# A nanobody against the helical face of KhpA

The surface this nanobody covers on KhpA, an RNA-binding protein from Bradymonadales, is mostly helical. A phenylalanine and several leucines form a hydrophobic patch, with acidic residues and arginines around it.

Target sequence: MSNHTPEDALNSYVDLVRFLASSLLDEDVEFEVRGQTLRDQLRIELAVEESHRGRVIGRGGRIARAMRTLVEAAAVPNHLPVVIDIVD

Starting nanobody: QVQLQESGGGLVQPGGSLRLSCAASGFTVSDAVMSWVRQAPGEGREWVSSISKDGRKLYYADSVKGRFTIARDNVKNTLYLLMDSLKSDDTAVYYCAKLDIDVERGEINVYWGQGTQVTVSS

Computed backbone of the complex, before any changes:
Amino acid sequence: MSNHTPEDALNSYVDLVRFLASSLLDEDVEFEVRGQTLRDQLRIELAVEESHRGRVIGRGGRIARAMRTLVEAAAVPNHLPVVIDIVD
Amino acid sequence: QVQLQESGGGLVQPGGSLRLSCAASGFTVSDAVMSWVRQAPGEGREWVSSISKDGRKLYYADSVKGRFTIARDNVKNTLYLLMDSLKSDDTAVYYCAKLDIDVERGEINVYWGQGTQVTVSS
């Protein structure tokens, strides 16, 4: 079960973001999901090669917004804000 | 209208197994991304597993990989979660969820069931 520590919560969010990226991005888009516990937030990076970023960001950030919505619904118990960034 | 009804929860010993069911109505399960999410007392909701619309892609949280299997029966319009090697950390209310993902609008709407309690205790 448990999201007791910031690290456990972070791993759960990383898994969720990885699932969403796999579901929302075209099959030929390679990506990596990385998580980091910072002093006052949990940061999740979705890394997409620059050649594919247009397919992720060019929809007005719609994919990133959808990911944030679901992750935020899961984030309440640890009380740290969760930030999702798309990087290369 | 979308309705999801979970069943199959109960009390089991560590190492035990359960099969959860989620009867769906108001939509066809193969037309949506279906998921299992769990929530322990005093905790947030933890994503557990999902199955793609065409059933080809099965996704699992690391905490349950190798122990849980998501499946569905399109004839019965029912989603399943087969849970093996249960641990005390798996104690939670398990919810079936329908994810309506609208990529064009950047929206996800989630339809939740009422949940079924799984308790793993020695």

Residues are numbered sequentially along each chain, not by an antibody scheme. At the start, binder residues V33, W47, S50, Y59 and L99 surround target F19, while the CDR3 backbone hydrogen-bonds to target R62 and R65. All structures and outcomes here are computed predictions, and none has been measured. Each design is made from, and compared with, the best so far, called the working design.

## K57R, R105D and G106D

Swapping K57R in CDR2 along with R105D and G106D in CDR3 makes predicted binding much weaker. Binder D106 gains a salt bridge to target R62, but position 57 trades its bridge to target E27 for contact with S22, and position 105 loses its backbone hydrogen bond to target R65. The nanobody also shifts. The starting sequence remains the working design.

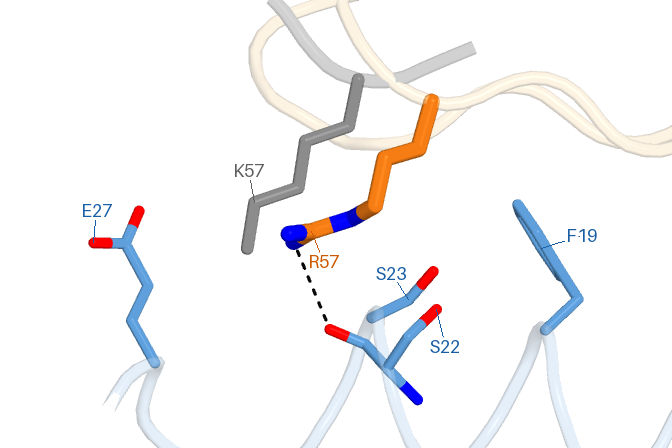
K57R near target F19, S22, S23 and E27, with the old side chain gray, the new one orange and target residues blue. In every panel, a dashed line is a polar contact in that particular model; a bond that most other predictions lack is treated as absent in the text.

## V103F

The predicted effect of V103F, in CDR3, is negative. Valine's backbone hydrogen-bonds to target R62, whereas phenylalanine lies against target L24 without that bond. Accommodating the ring may cost the loop more than the hydrophobic contact returns.

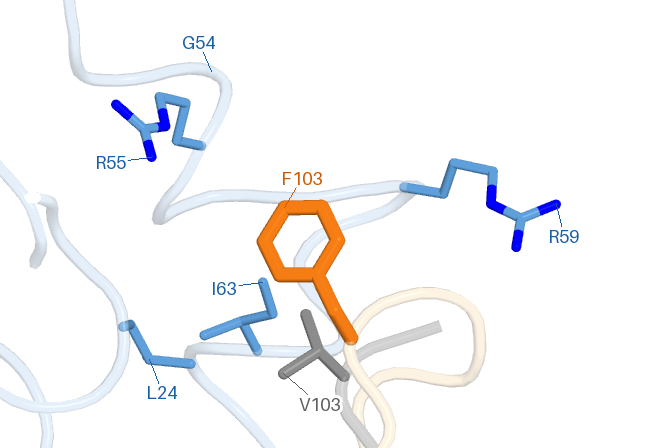
V103F beside target L24, R55, R59 and I63.

## Y59F

With Y59F in CDR2, predicted binding is weaker. Tyrosine rests against target F19 and S22; without its hydroxyl, the ring keeps F19 but leaves S22 for D15 and L16. Binder W47 moves from target D15 and F19 to L70, suggesting that the hydroxyl helps keep both aromatic side chains in place.

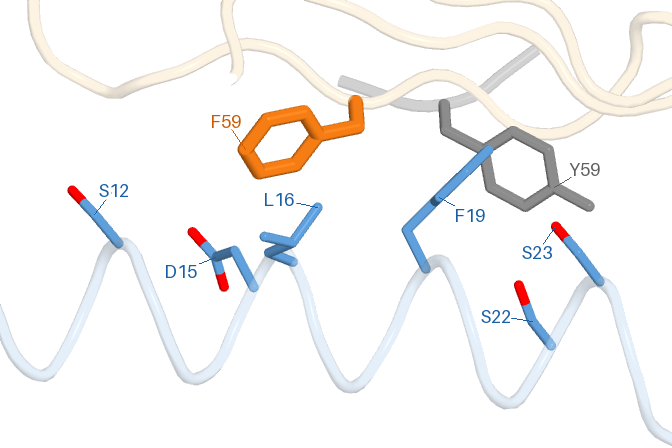
Y59F among target D15, L16, F19 and S22.

## S35D, L99I and V103A

Combining S35D in CDR1 with L99I and V103A in CDR3 has a strongly negative predicted effect. The nanobody can no longer be placed reliably, so its new contacts are unknown. Binder S35 grazes target F19, where a charge may be unwelcome, but no single swap can be blamed.

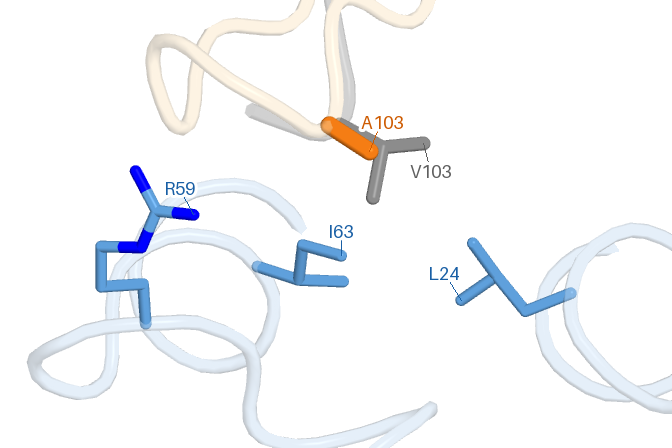
V103A with target L24, R59 and I63.

## Y59L

Y59L leaves predicted binding much weaker. No dependable binding arrangement emerges once the tyrosine against target F19 and S22 is gone. Leucine fares worse than phenylalanine, which suggests that the flat aromatic ring supplies something hydrophobicity alone does not.

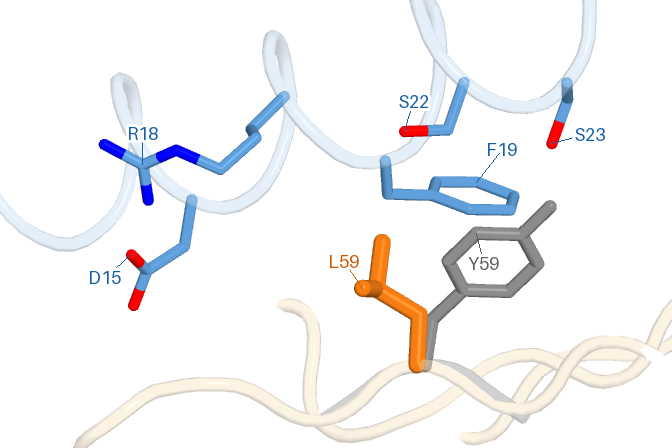
Y59L laid onto the earlier design's pose, near target D15, F19 and S22.

## K57S

The single swap K57S has a negative predicted effect. Serine touches target F19 but cannot replace lysine's salt bridge to target E27, and the nanobody settles differently. The long, positive side chain probably helps tether this edge of the interface.

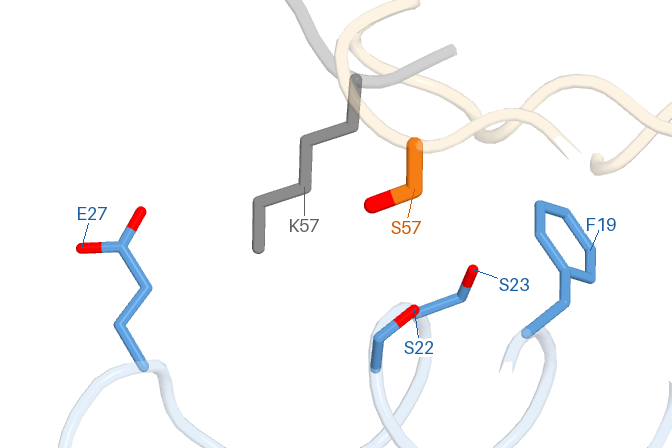
K57S alongside target F19, S22 and E27.

## L99I

Predicted binding weakens with L99I in CDR3. Both isomers contact target F19, but elsewhere binder E104 loses its backbone hydrogen bond to target R62, and binder D62 and D89 lose packing against target D15 and M1. Branching nearer the backbone may alter how the loop sits.

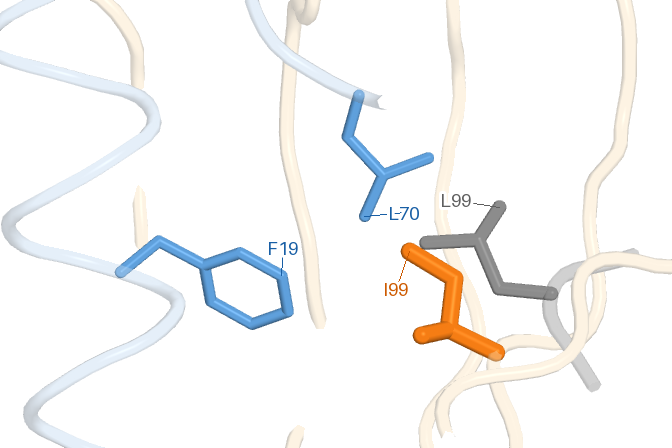
L99I next to target F19 and L70.

## K57H, R105Q and G106M

For K57H, R105Q and G106M together, the predicted effect is strongly negative. The swaps replace the lysine paired with target E27, remove a positive charge from CDR3 and add bulk where glycine skims target R62, R65 and A66. The resulting complex is too uncertain to show which matters.

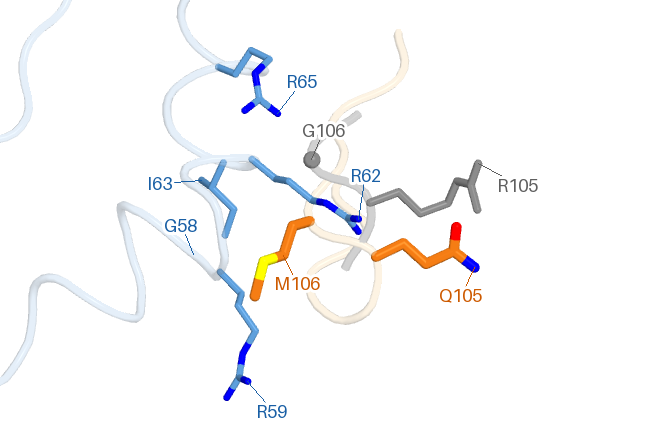
G106M and R105Q near target R59, R62, I63 and R65.

## E104W

E104W in CDR3 gives weaker predicted binding. Tryptophan keeps glutamate's backbone hydrogen bond to target R62, but its large ring finds no steady partner. Meanwhile binder L99 loses touch with target F19, so the cost may be paid elsewhere in the loop.

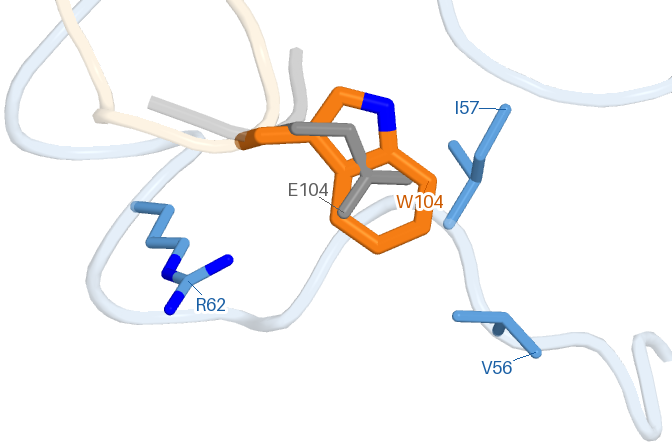
E104W with target V56, I57 and R62.

## V103Y

Predicted binding is much weaker with V103Y. Tyrosine retains the backbone hydrogen bond to target R62 and adds contact with target L24, so local contacts do not explain the result. Distant losses may: the salt bridge from binder K57 to target E27 disappears, as does some framework packing against target D15 and M1.

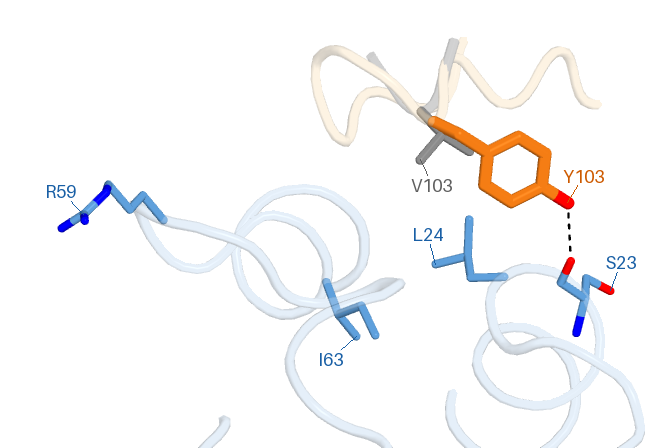
V103Y beside target S23, L24, R59 and I63.

## K57V, R105E and N109K

A design carrying K57V, R105E and N109K shows a large negative predicted effect. Binder V57 meets target F19 and S22 instead of E27, binder E105 loses the backbone bond to target R65, and position 109 makes no lasting contact before or after. The nanobody moves and its R56 pairs with target E27, apparently without making up the loss.

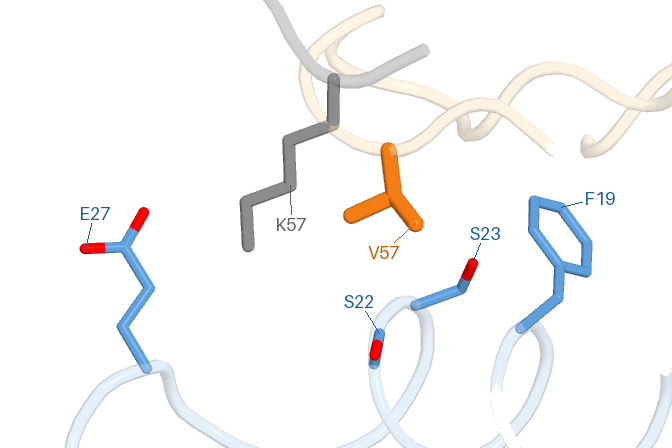
K57V near target F19, S22 and E27.

## S50T

The predicted effect is negative for S50T in CDR2. Threonine contacts target F19 as serine does, but binder V33 loses that ring, and binder W47 and Y59 rearrange their contacts. There seems to be little room here for an extra methyl group.

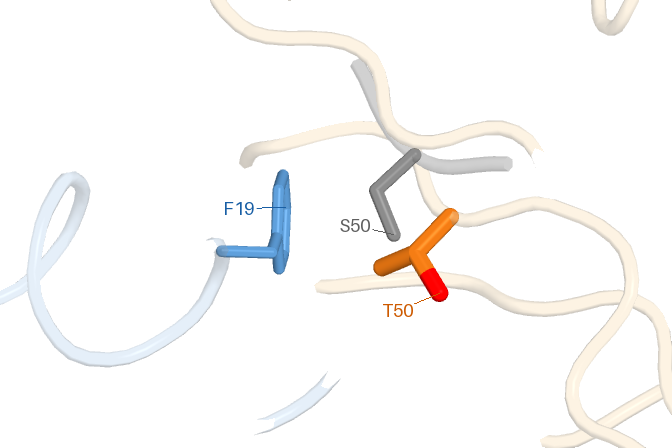
S50T with target F19.

## V103Y, R105Y and I108Y

The CDR3 swaps V103Y, R105Y and I108Y make predicted binding weaker. In a shifted complex, binder Y103 lies against target I63, and binder Y108 adds target T69 to that position's contacts with A66 and L70. However, positions 103 and 105 lose their backbone bonds to the target arginines, and binder L99 leaves target F19. The setback is smaller than with V103Y alone, so the cost of a swap appears to depend on its neighbors.

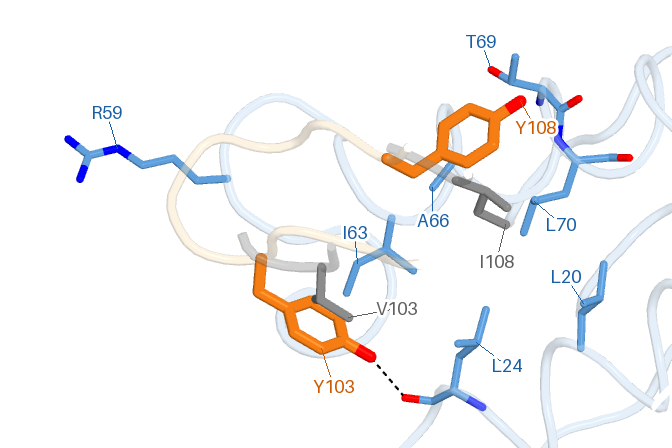
I108Y and V103Y among target L24, I63, A66, T69 and L70.

## V33T, V103P and E107D

With V33T in CDR1 and V103P and E107D in CDR3, predicted binding is stronger. Binder T33 keeps the contact with target F19, binder P103 trades the backbone bond to target R62 for packing against L24 and R55, and binder D107 brushes target I63, where glutamate has no stable partner. Binder R105 gives up target R65 and takes over from binder E104 in bonding to target R62.

Proline may stiffen the loop in a shape that fits, though its contribution is not isolated. This becomes the working design, with all three swaps carried forward.

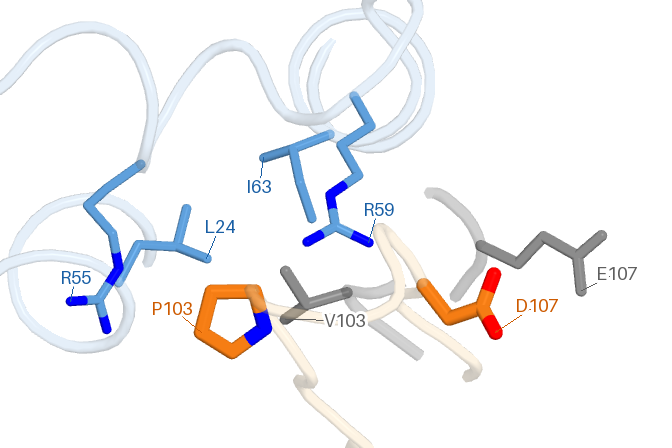
V103P and E107D near target L24, R55, R59 and I63.

## T33V, R56K and D107E

T33V, R56K and D107E together have a strongly negative predicted effect. Position 33 still touches target F19, position 107 loses its faint contact with target I63, and position 56 in CDR2 has no steady partner either way. Binder A61 leaves target D15, and binder R105 loses its bond to target R62.

Two of these swaps restore starting residues while P103 stays, hinting that proline does not act alone. The simultaneous R56K prevents a firm conclusion, and the working design is unchanged.

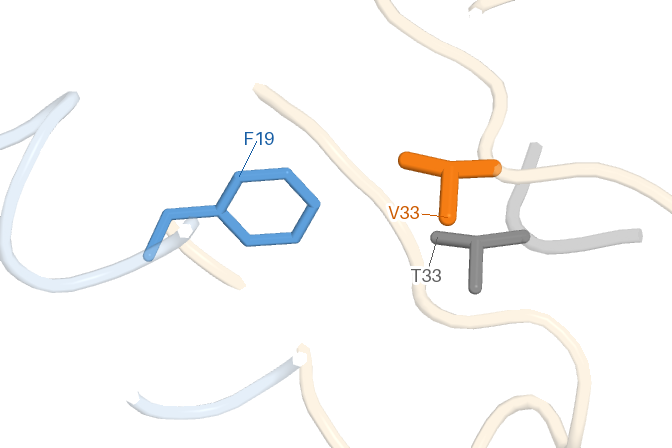
T33V beside target F19.

## L99E

Predicted binding becomes much weaker with L99E. Leucine sits against target F19, while the glutamate variant finds no convincing position on the target. Burying a carboxylate in a hydrophobic patch would strip away its water without offering a countercharge, a likely cause.

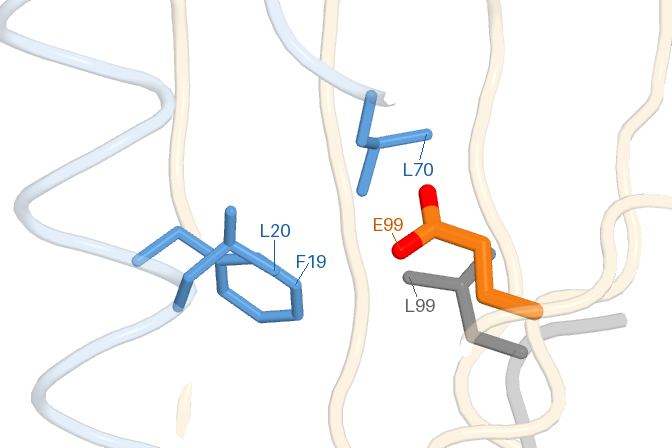
L99E with target F19, L20 and L70.

## K57E

The charge reversal K57E has a strongly negative predicted effect. In the working design, lysine lies against target E27; with glutamate, the nanobody's placement becomes unreliable. Repulsion between the two acids is a plausible explanation.

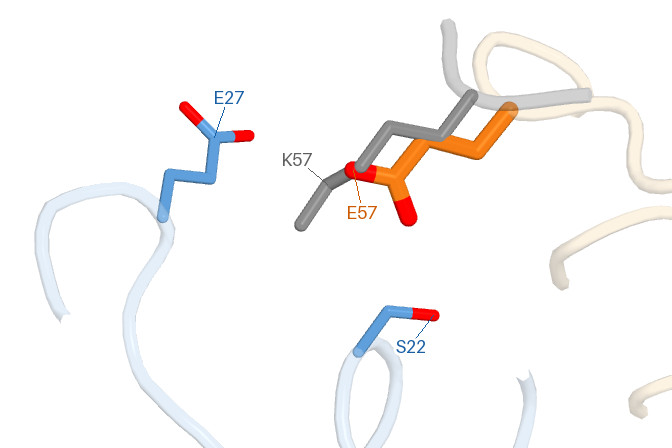
K57E near target S22 and E27.

## L99Y

The predicted effect of L99Y is positive. Tyrosine keeps leucine's contact with target F19 and also reaches target L20, probably filling the hydrophobic patch more completely. Binder Y59 gains a hydrogen bond to target S22, binder I101 meets target S23, and the backbones of binder R45 and target A73 hydrogen-bond, although binder R105 loses its bond to target R62. The swap is kept in the working design.

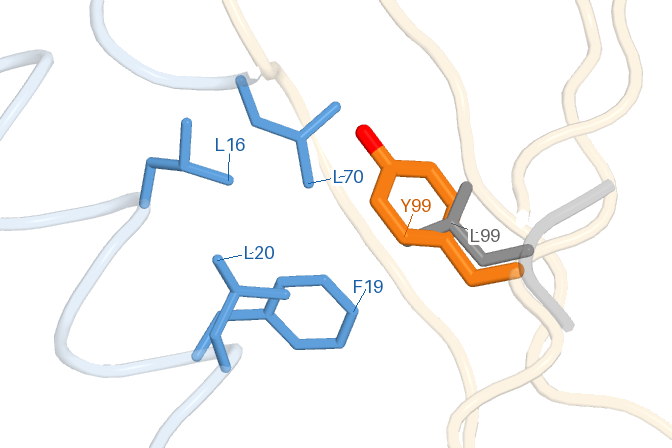
L99Y among target L16, F19, L20 and L70.

## V33T, L99Y, V103P and E107D together

The best design overall carries these four swaps. Its predicted binding is much stronger than that of the starting nanobody, and its interface is modelled with confidence.

Final nanobody: QVQLQESGGGLVQPGGSLRLSCAASGFTVSDATMSWVRQAPGEGREWVSSISKDGRKLYYADSVKGRFTIARDNVKNTLYLLMDSLKSDDTAVYYCAKYDIDPERGDINVYWGQGTQVTVSS

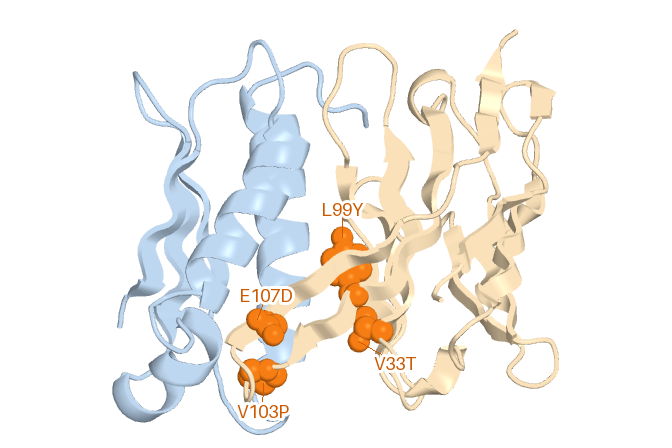
The whole final complex, with the target pale blue, the binder pale orange and side chains that differ from the start as orange spheres.

## What KhpA wants from a binder

The predictions favor a close, uncharged enclosure around target F19, built from binder T33, W47, S50, Y59 and Y99. Position 50 does better with serine than with bulkier threonine, position 59 with both ring and hydroxyl, and position 99 with an aromatic side chain that reaches target L20. At the rim, they favor lysine at binder position 57, opposite target E27.

In CDR3, the favored design uses aliphatic side chains, I101, P103, I108 and V110, to cover target L24, I63, A66 and L70. Binder P103 is supported only as a set with T33 and D107. The predictions argue against glutamate at 57 or 99, isoleucine at 99, leucine at 59 and large aromatic rings at 103 or 104, where added bulk comes with the loss of existing contacts.